Researcher: The target is the U-box domain of LubX, an E3 ubiquitin ligase from Legionella pneumophila, and the binder is a nanobody.

Target sequence: TTPTMLTCPIDSGFLKDPVITPEGFVYNKSSILKWLETKKEDPQSRKPLTAKDLQPFPELLIIVNRFVETQTNY

Starting nanobody: QLQLVESGGGLVQAGGSLRLSCTASGRADFMGWFRQGPGKEREFVALIDWSSGSTYYADSVKGRFTISRDNAKNTLYLQMNSLKSEDTAVYYCAALRISLSRGTVYVYWGKGTRVTVSS

The predicted pose of the binder on its target:
Amino acid sequence: TTPTMLTCPIDSGFLKDPVITPEGFVYNKSSILKWLETKKEDPQSRKPLTAKDLQPFPELLIIVNRFVETQTNY
Amino acid sequence: QLQLVESGGGLVQAGGSLRLSCTASGRADFMGWFRQGPGKEREFVALIDWSSGSTYYADSVKGRFTISRDNAKNTLYLQMNSLKSEDTAVYYCAALRISLSRGTVYVYWGKGTRVTVSS
């Protein structure tokens, strides 16, 4: 497949407001916060997780967009 | 799994310098540093694109910190100059693996190395 933009595992949409969990997974902030309303765990690792454990990483969007651009010369 | 081993933390006076190192056991697309100061959230410090060498810095460290790599040793460095008390933190090595075919990114964390800047 051609290179594609990164997506959130929860909502399957493009990453727009990325946050990182202690286990290293990246989600859209709104989607993981909604998940945490009913479940106190990382959706992928199943380890305990609360909203205060989330690390915002907005710089990721700029970095990844440049990374994707360097890979799209197919 | 990718293993990250940091070194180089310590106690240094304000205005001084310190160099952090991080050795990776395998491939990463990006490597970099985050830090967590007392009572604060972990924050981005610097990142380097492993293949191209392109660098990215938080505004708070631009002009004072330099990220670099040694591809042959699979080692990441952070040269920290003109240190301020506000730079006191546990510094975490991070490695990013990106799968364009899956559209995913995963972050590996080191255990951290403590930097204390005394006034």

What is the site like?

Modeller: It spans a helical face around target Ile63 and Phe67, strands carrying Ile20 and Gly24 to Val26, and loops containing Leu6, Thr7 and Phe57. The nanobody covers it with framework residues and its CDR loops. Numbering is sequential along each chain, not an antibody scheme. All structures and binding changes here are computed predictions, not measurements. Each variant is compared with the reference, the best design so far.

Researcher: What does S99D+S101Y+T104N do in CDR3?

Modeller: It is predicted to impair binding, so the start remains the reference. Binder Asp99 and Tyr101 find no steady partner, and Asn104, like the threonine before it, only grazes the target. Despite gains nearby, binder Tyr106 loses its hydrogen bond to the target Glu23 backbone, and some packing against target Ile20 and Arg66 disappears. The cost may therefore be indirect.

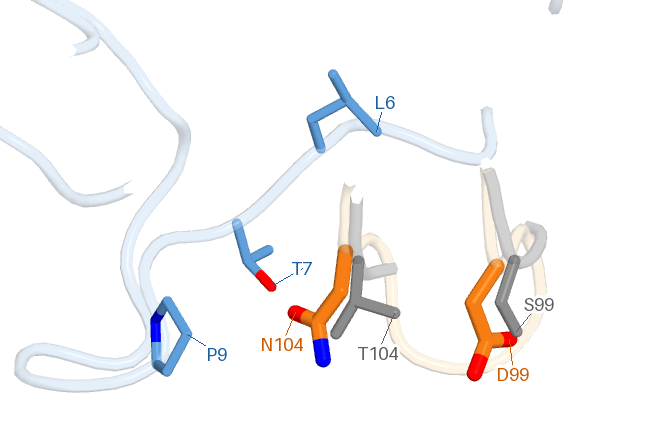
T104N and S99D near target Leu6, Thr7 and Pro9, with old side chains gray, new ones orange and target residues blue. Only one of the repeated predictions is pictured each time, with dashes for its possible hydrogen bonds; the description keeps to bonds found in a majority of the models.

Researcher: And G103Q+V105M+Y106R, in the same loop?

Modeller: This is expected to be a stronger binder and becomes the reference. Binder Gln103 keeps glycine's backbone hydrogen bonds to target Thr7, packs against that residue and adds a bond to the Met5 backbone. The longer binder Met105 trades target Leu6 for Leu60, while Arg106 preserves the bond to target Glu23. Extra reach plausibly helps, though no mutation is isolated.

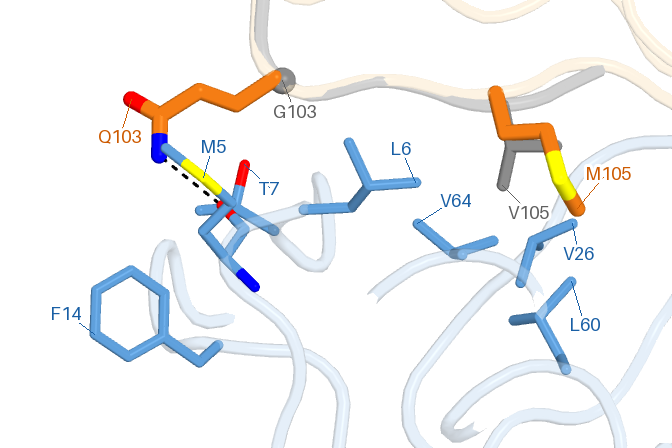
G103Q and V105M with target Met5, Thr7, Val26 and Leu60.

Researcher: How about T104N+M105L+R106Y?

Modeller: It underperforms badly in silico and is dropped. Binder Leu105 and Tyr106 keep their predecessors' partners and add packing, while Asn104 remains peripheral. Binder Gln103 loses one backbone hydrogen bond to target Thr7, but the contacts hardly explain so large a decline.

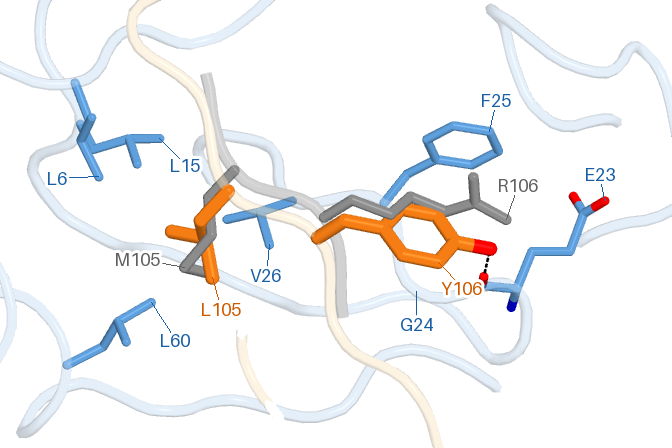
M105L and R106Y with target Leu6, Glu23, Phe25, Val26 and Leu60.

Researcher: What about L47V+Y56W, around CDR2?

Modeller: Predicted binding is essentially unchanged, and the reference stays. The smaller binder Val47 still meets target Ile63. Binder Trp56 keeps tyrosine's contact with target Arg66 but loses Ile63, suggesting some latitude here.

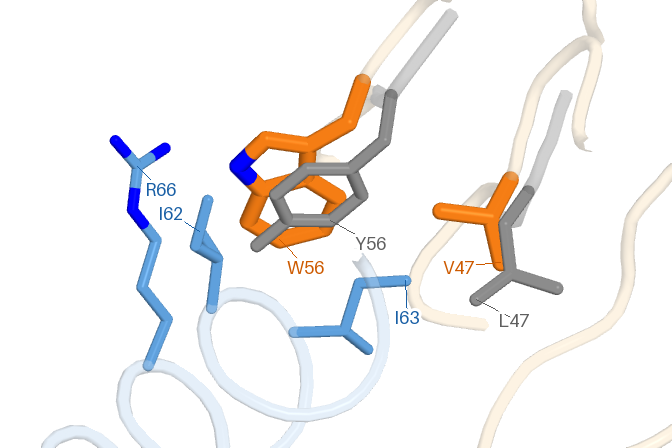
Y56W and L47V with target Ile62, Ile63 and Arg66.

Researcher: And F30L+R106Y, pairing CDR1 with CDR3?

Modeller: It is predicted to improve binding slightly, and both mutations carry forward. Binder Leu30 holds target Phe67 but gives up Ile63. The ring of binder Tyr106 adds packing against target Glu23, and binder Phe34 regains target Ile20, perhaps outweighing that loss.

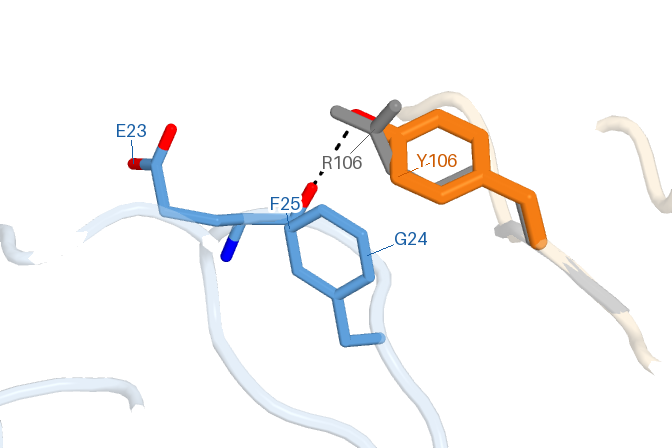
R106Y with target Glu23, Gly24 and Phe25.

Researcher: What happens with L30F+I98W?

Modeller: It is expected to hurt greatly and is discarded. Binder Leu30 and Ile98 both lie against target Phe67 in the reference, whereas this variant cannot be placed reliably. Earlier designs accommodate Phe30, so crowding by the bulky tryptophan is the likelier cause.

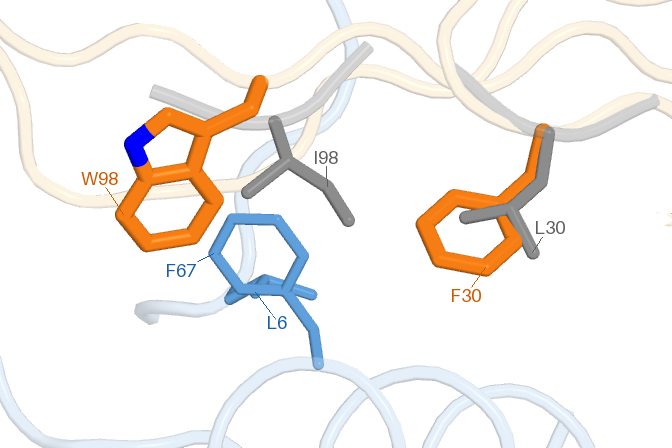
I98W and L30F near target Leu6 and Phe67, with the old binder laid onto the new pose.

Researcher: How does S52G+Q103G+M105V fare?

Modeller: It roughly ties in silico, leaving the reference in place. Binder position 52 has no steady contact either way. Gly103 retains just one backbone bond to target Thr7, and binder Val105 exchanges target Leu60 for Leu6. New packing elsewhere, against target Pro56, Ile63 and Phe67, may compensate.

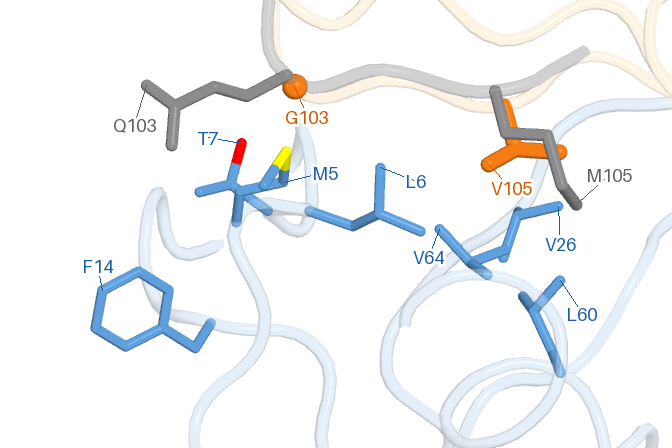
Q103G and M105V with target Met5, Leu6, Thr7, Val26 and Leu60.

Researcher: And I98V+Q103G+Y106R?

Modeller: It is expected neither to help nor to hurt, and is not kept. Binder Val98 reaches target Leu6 and Phe67 just as isoleucine does. Binder Gly103 and Arg106 shed some contacts but stay hydrogen-bonded to target Thr7 and Glu23 respectively, which may be enough.

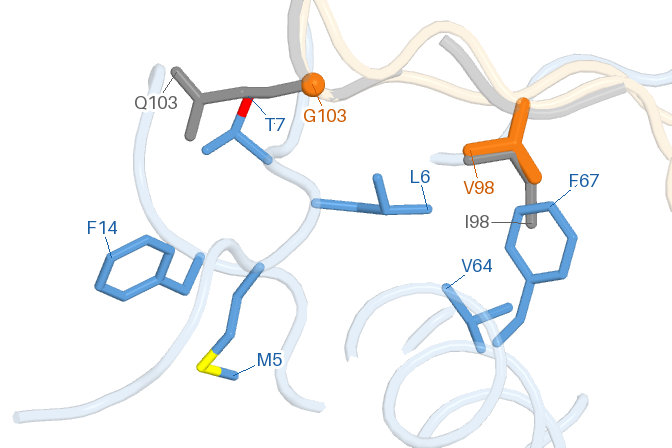
Q103G and I98V with target Met5, Leu6, Thr7 and Phe67.

Researcher: What of Y56Q+Q103T+Y106N?

Modeller: This is expected to be a far weaker binder and is dropped. No dependable arrangement emerges, so its contacts are unknown. It removes two binder rings, Tyr56 from target Ile63 and Arg66, and Tyr106 from the Phe25 region. Smaller polar side chains probably cover those surfaces poorly.

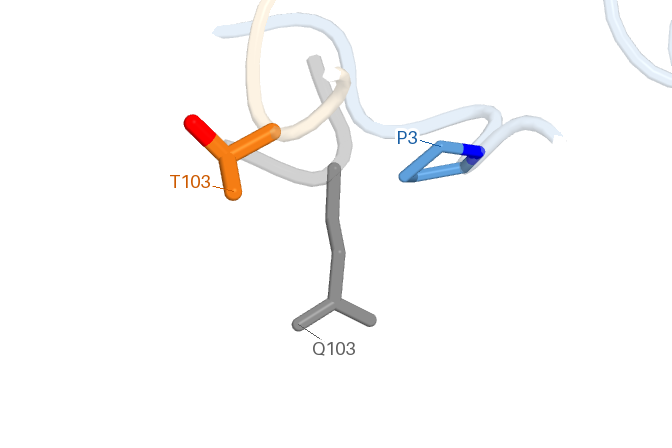
Q103T near target Pro3, with the old binder laid onto the new pose.

Researcher: What does D29N+Q103P+M105V do?

Modeller: Predicted binding holds about level, so the reference stands. Binder Asn29 meets target Phe67 as aspartate does, and binder Val105 again swaps target Leu60 for Leu6. Binder Pro103 loses the bond to target Met5 but keeps those to Thr7. Since proline lacks a backbone NH, its carbonyl presumably does that work.

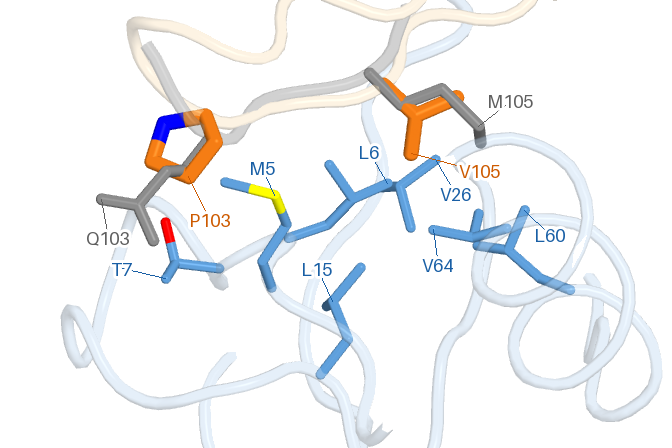
Q103P and M105V with target Leu6, Thr7, Val26 and Leu60.

Researcher: And L96M+Q103Y+M105W?

Modeller: It is predicted to impair binding severely and is set aside. In the reference, binder Leu96 only brushes target Phe57, while binder Gln103 and Met105 fit against target Thr7 and Val26. Two large rings may overfill that space, but the variant's placement is too uncertain to tell.

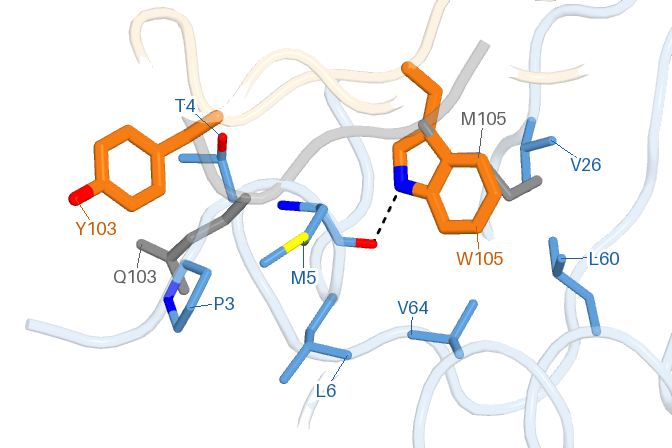
Q103Y and M105W with target Met5, Leu6, Val26 and Leu60.

Researcher: How about Y56Q+R102S+Q103Y?

Modeller: It underperforms by a wide margin in silico and is discarded, with no trustworthy complex. Binder Arg102 has little contact to lose, so suspicion falls on replacing Tyr56 at the target helix and Gln103 at target Thr7. Both substitutions occur in other poorly placed variants, though never alone.

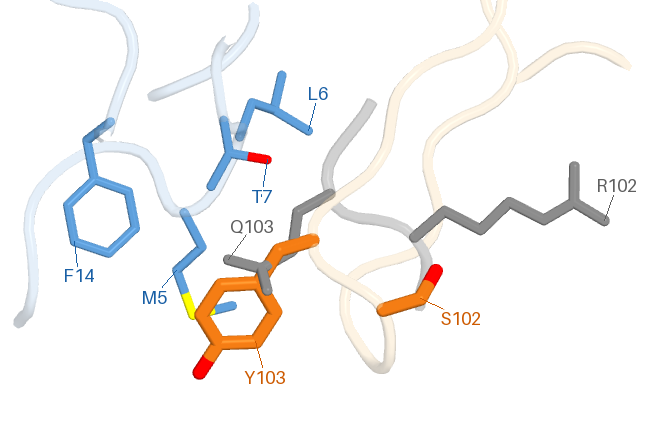
Q103Y and R102S with target Met5, Leu6, Thr7 and Phe14.

Researcher: What comes of D49E+I98V+Q103G?

Modeller: It is expected to hurt, so the reference holds. Binder Glu49 packs against target Phe67, which aspartate only skims. However, binder Val98 loses target Leu6, and Gly103 keeps a single bond to target Thr7. Those two mutations appear together in a neutral variant, which points tentatively to the glutamate, although position 106 also differs.

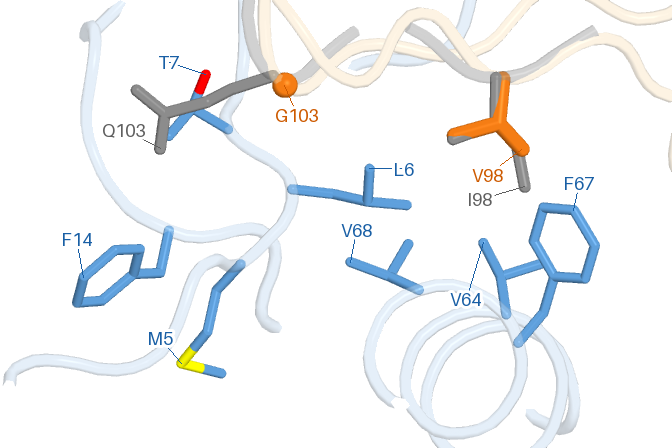
Q103G and I98V with target Leu6, Thr7, Val64 and Phe67.

Researcher: And L30F+S52G+M105V?

Modeller: It is expected to be a slightly weaker binder and is not kept. Binder Phe30 regains target Ile63, binder Gly52 stays out of contact, and Val105 reaches target Leu6 instead of Leu60. The shorter reach might cost something, but neutral variants share it, so the cause is unclear.

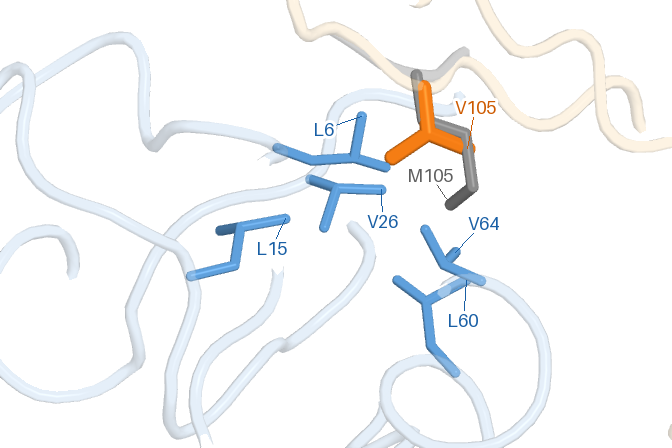
M105V with target Leu6, Val26 and Leu60.

Researcher: What about D49N+S52A+Y106R?

Modeller: It narrowly outperforms the reference in silico and replaces it. Binder Asn49 skims target Phe67 and Thr70 as before, and binder Ala52 now brushes Thr70 too. Binder Arg106 loses packing against target Glu23 but keeps the hydrogen bond. Removing a charge beside a hydrophobic ring may help, though the contacts show no clear gain.

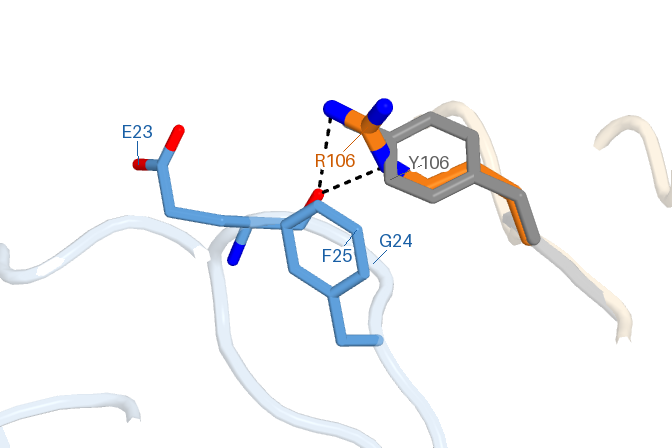
Y106R with target Glu23, Gly24 and Phe25.

Researcher: How does I98F+L100F compare?

Modeller: Predicted binding barely moves, and the reference stays. Binder Phe98 adds target Val64 to Leu6 and Phe67. Binder Phe100 leaves target Gln71 for Met5, Leu6, Phe67 and Val68, while binder Phe44 loses target Ile63. Broader hydrophobic contact does not automatically improve a prediction.

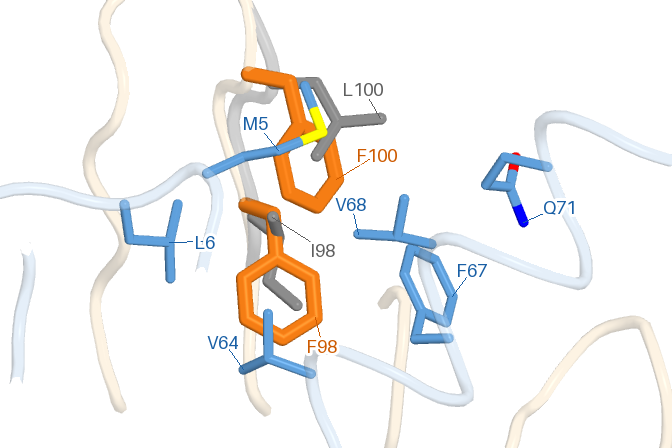
L100F and I98F with target Met5, Leu6, Val64, Phe67, Val68 and Gln71.

Researcher: And N49E+Q103G+M105V?

Modeller: It is predicted to impair binding and is dropped. Binder Glu49 forms a salt bridge with target Arg66 that asparagine lacks, but binder Gly103 and Val105 give up target Met5 and Leu60. That pair is tolerated in an earlier variant, so the bridge may not repay the cost of stripping water from its charges.

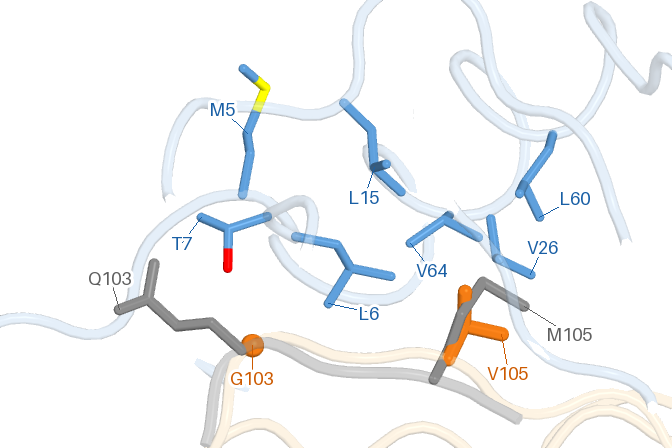
M105V and Q103G with target Met5, Thr7, Val26 and Leu60.

Researcher: What about A52G+Q103G+M105V?

Modeller: It underperforms in silico, leaving the reference unchanged. Binder Gly52 loses the light touch on target Thr70, Gly103 keeps only one bond to target Thr7, and Val105 loses target Leu6. The same three residues are neutral against an earlier reference, so their effect seems to depend on the surrounding sequence. Glutamate need not explain the previous result either.

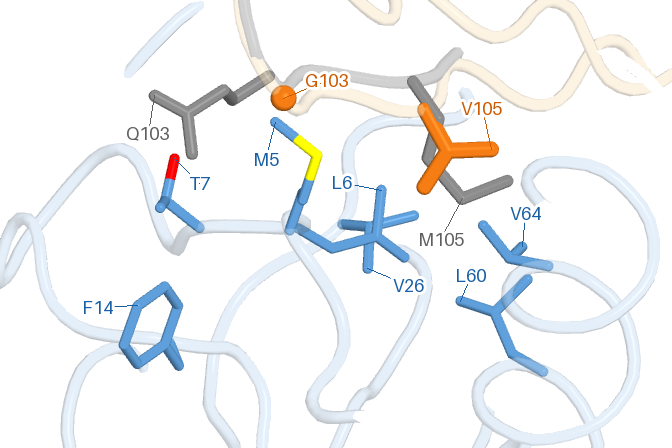
M105V and Q103G with target Leu6, Thr7, Val26 and Leu60.

Researcher: Which design is best overall?

Modeller: The one carrying F30L+D49N+S52A+G103Q+V105M+Y106R, which is expected to be a far stronger binder than the start.

Its sequence: QLQLVESGGGLVQAGGSLRLSCTASGRADLMGWFRQGPGKEREFVALINWSAGSTYYADSVKGRFTISRDNAKNTLYLQMNSLKSEDTAVYYCAALRISLSRQTMRVYWGKGTRVTVSS

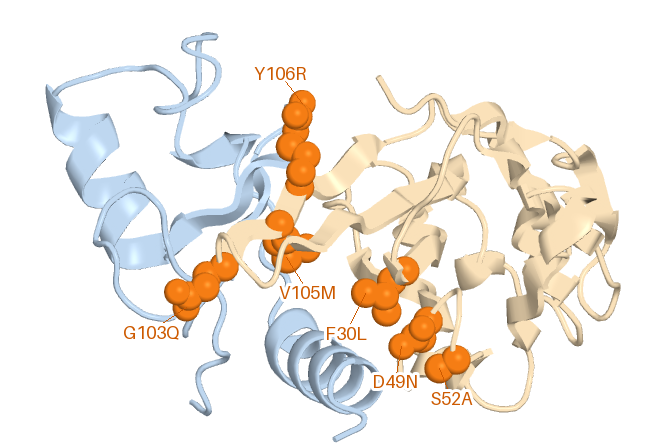
The final complex, with the target pale blue, the binder pale orange and side chains that differ from the start as orange spheres.

Researcher: What does this target want from a binder?

Modeller: The predictions favor a CDR3 fastened to the target backbone, with binder positions 103, 106 and 107 hydrogen-bonding to target Thr7, Glu23 and Gly24. Glutamine suits 103, although glycine and proline are sometimes tolerated. Flexible methionine at 105 spans target Leu6, Val26 and Leu60, and either arginine or tyrosine serves at 106.

They also favor hydrophobic cover: binder Leu30 and Ile98 on target Phe67, binder Phe34, Phe44 and Leu47 around target Phe57 and Ile63, and binder Val107 and Trp109 on target Ile20. An aromatic ring suits binder position 56, beside target Arg66.

Variants with Glu49, Gln56, Trp98, Tyr103, Asn104, Leu105, Trp105 or Asn106 in the binder all underperform in silico. Each comes with other mutations, so these are choices to be wary of rather than proven causes.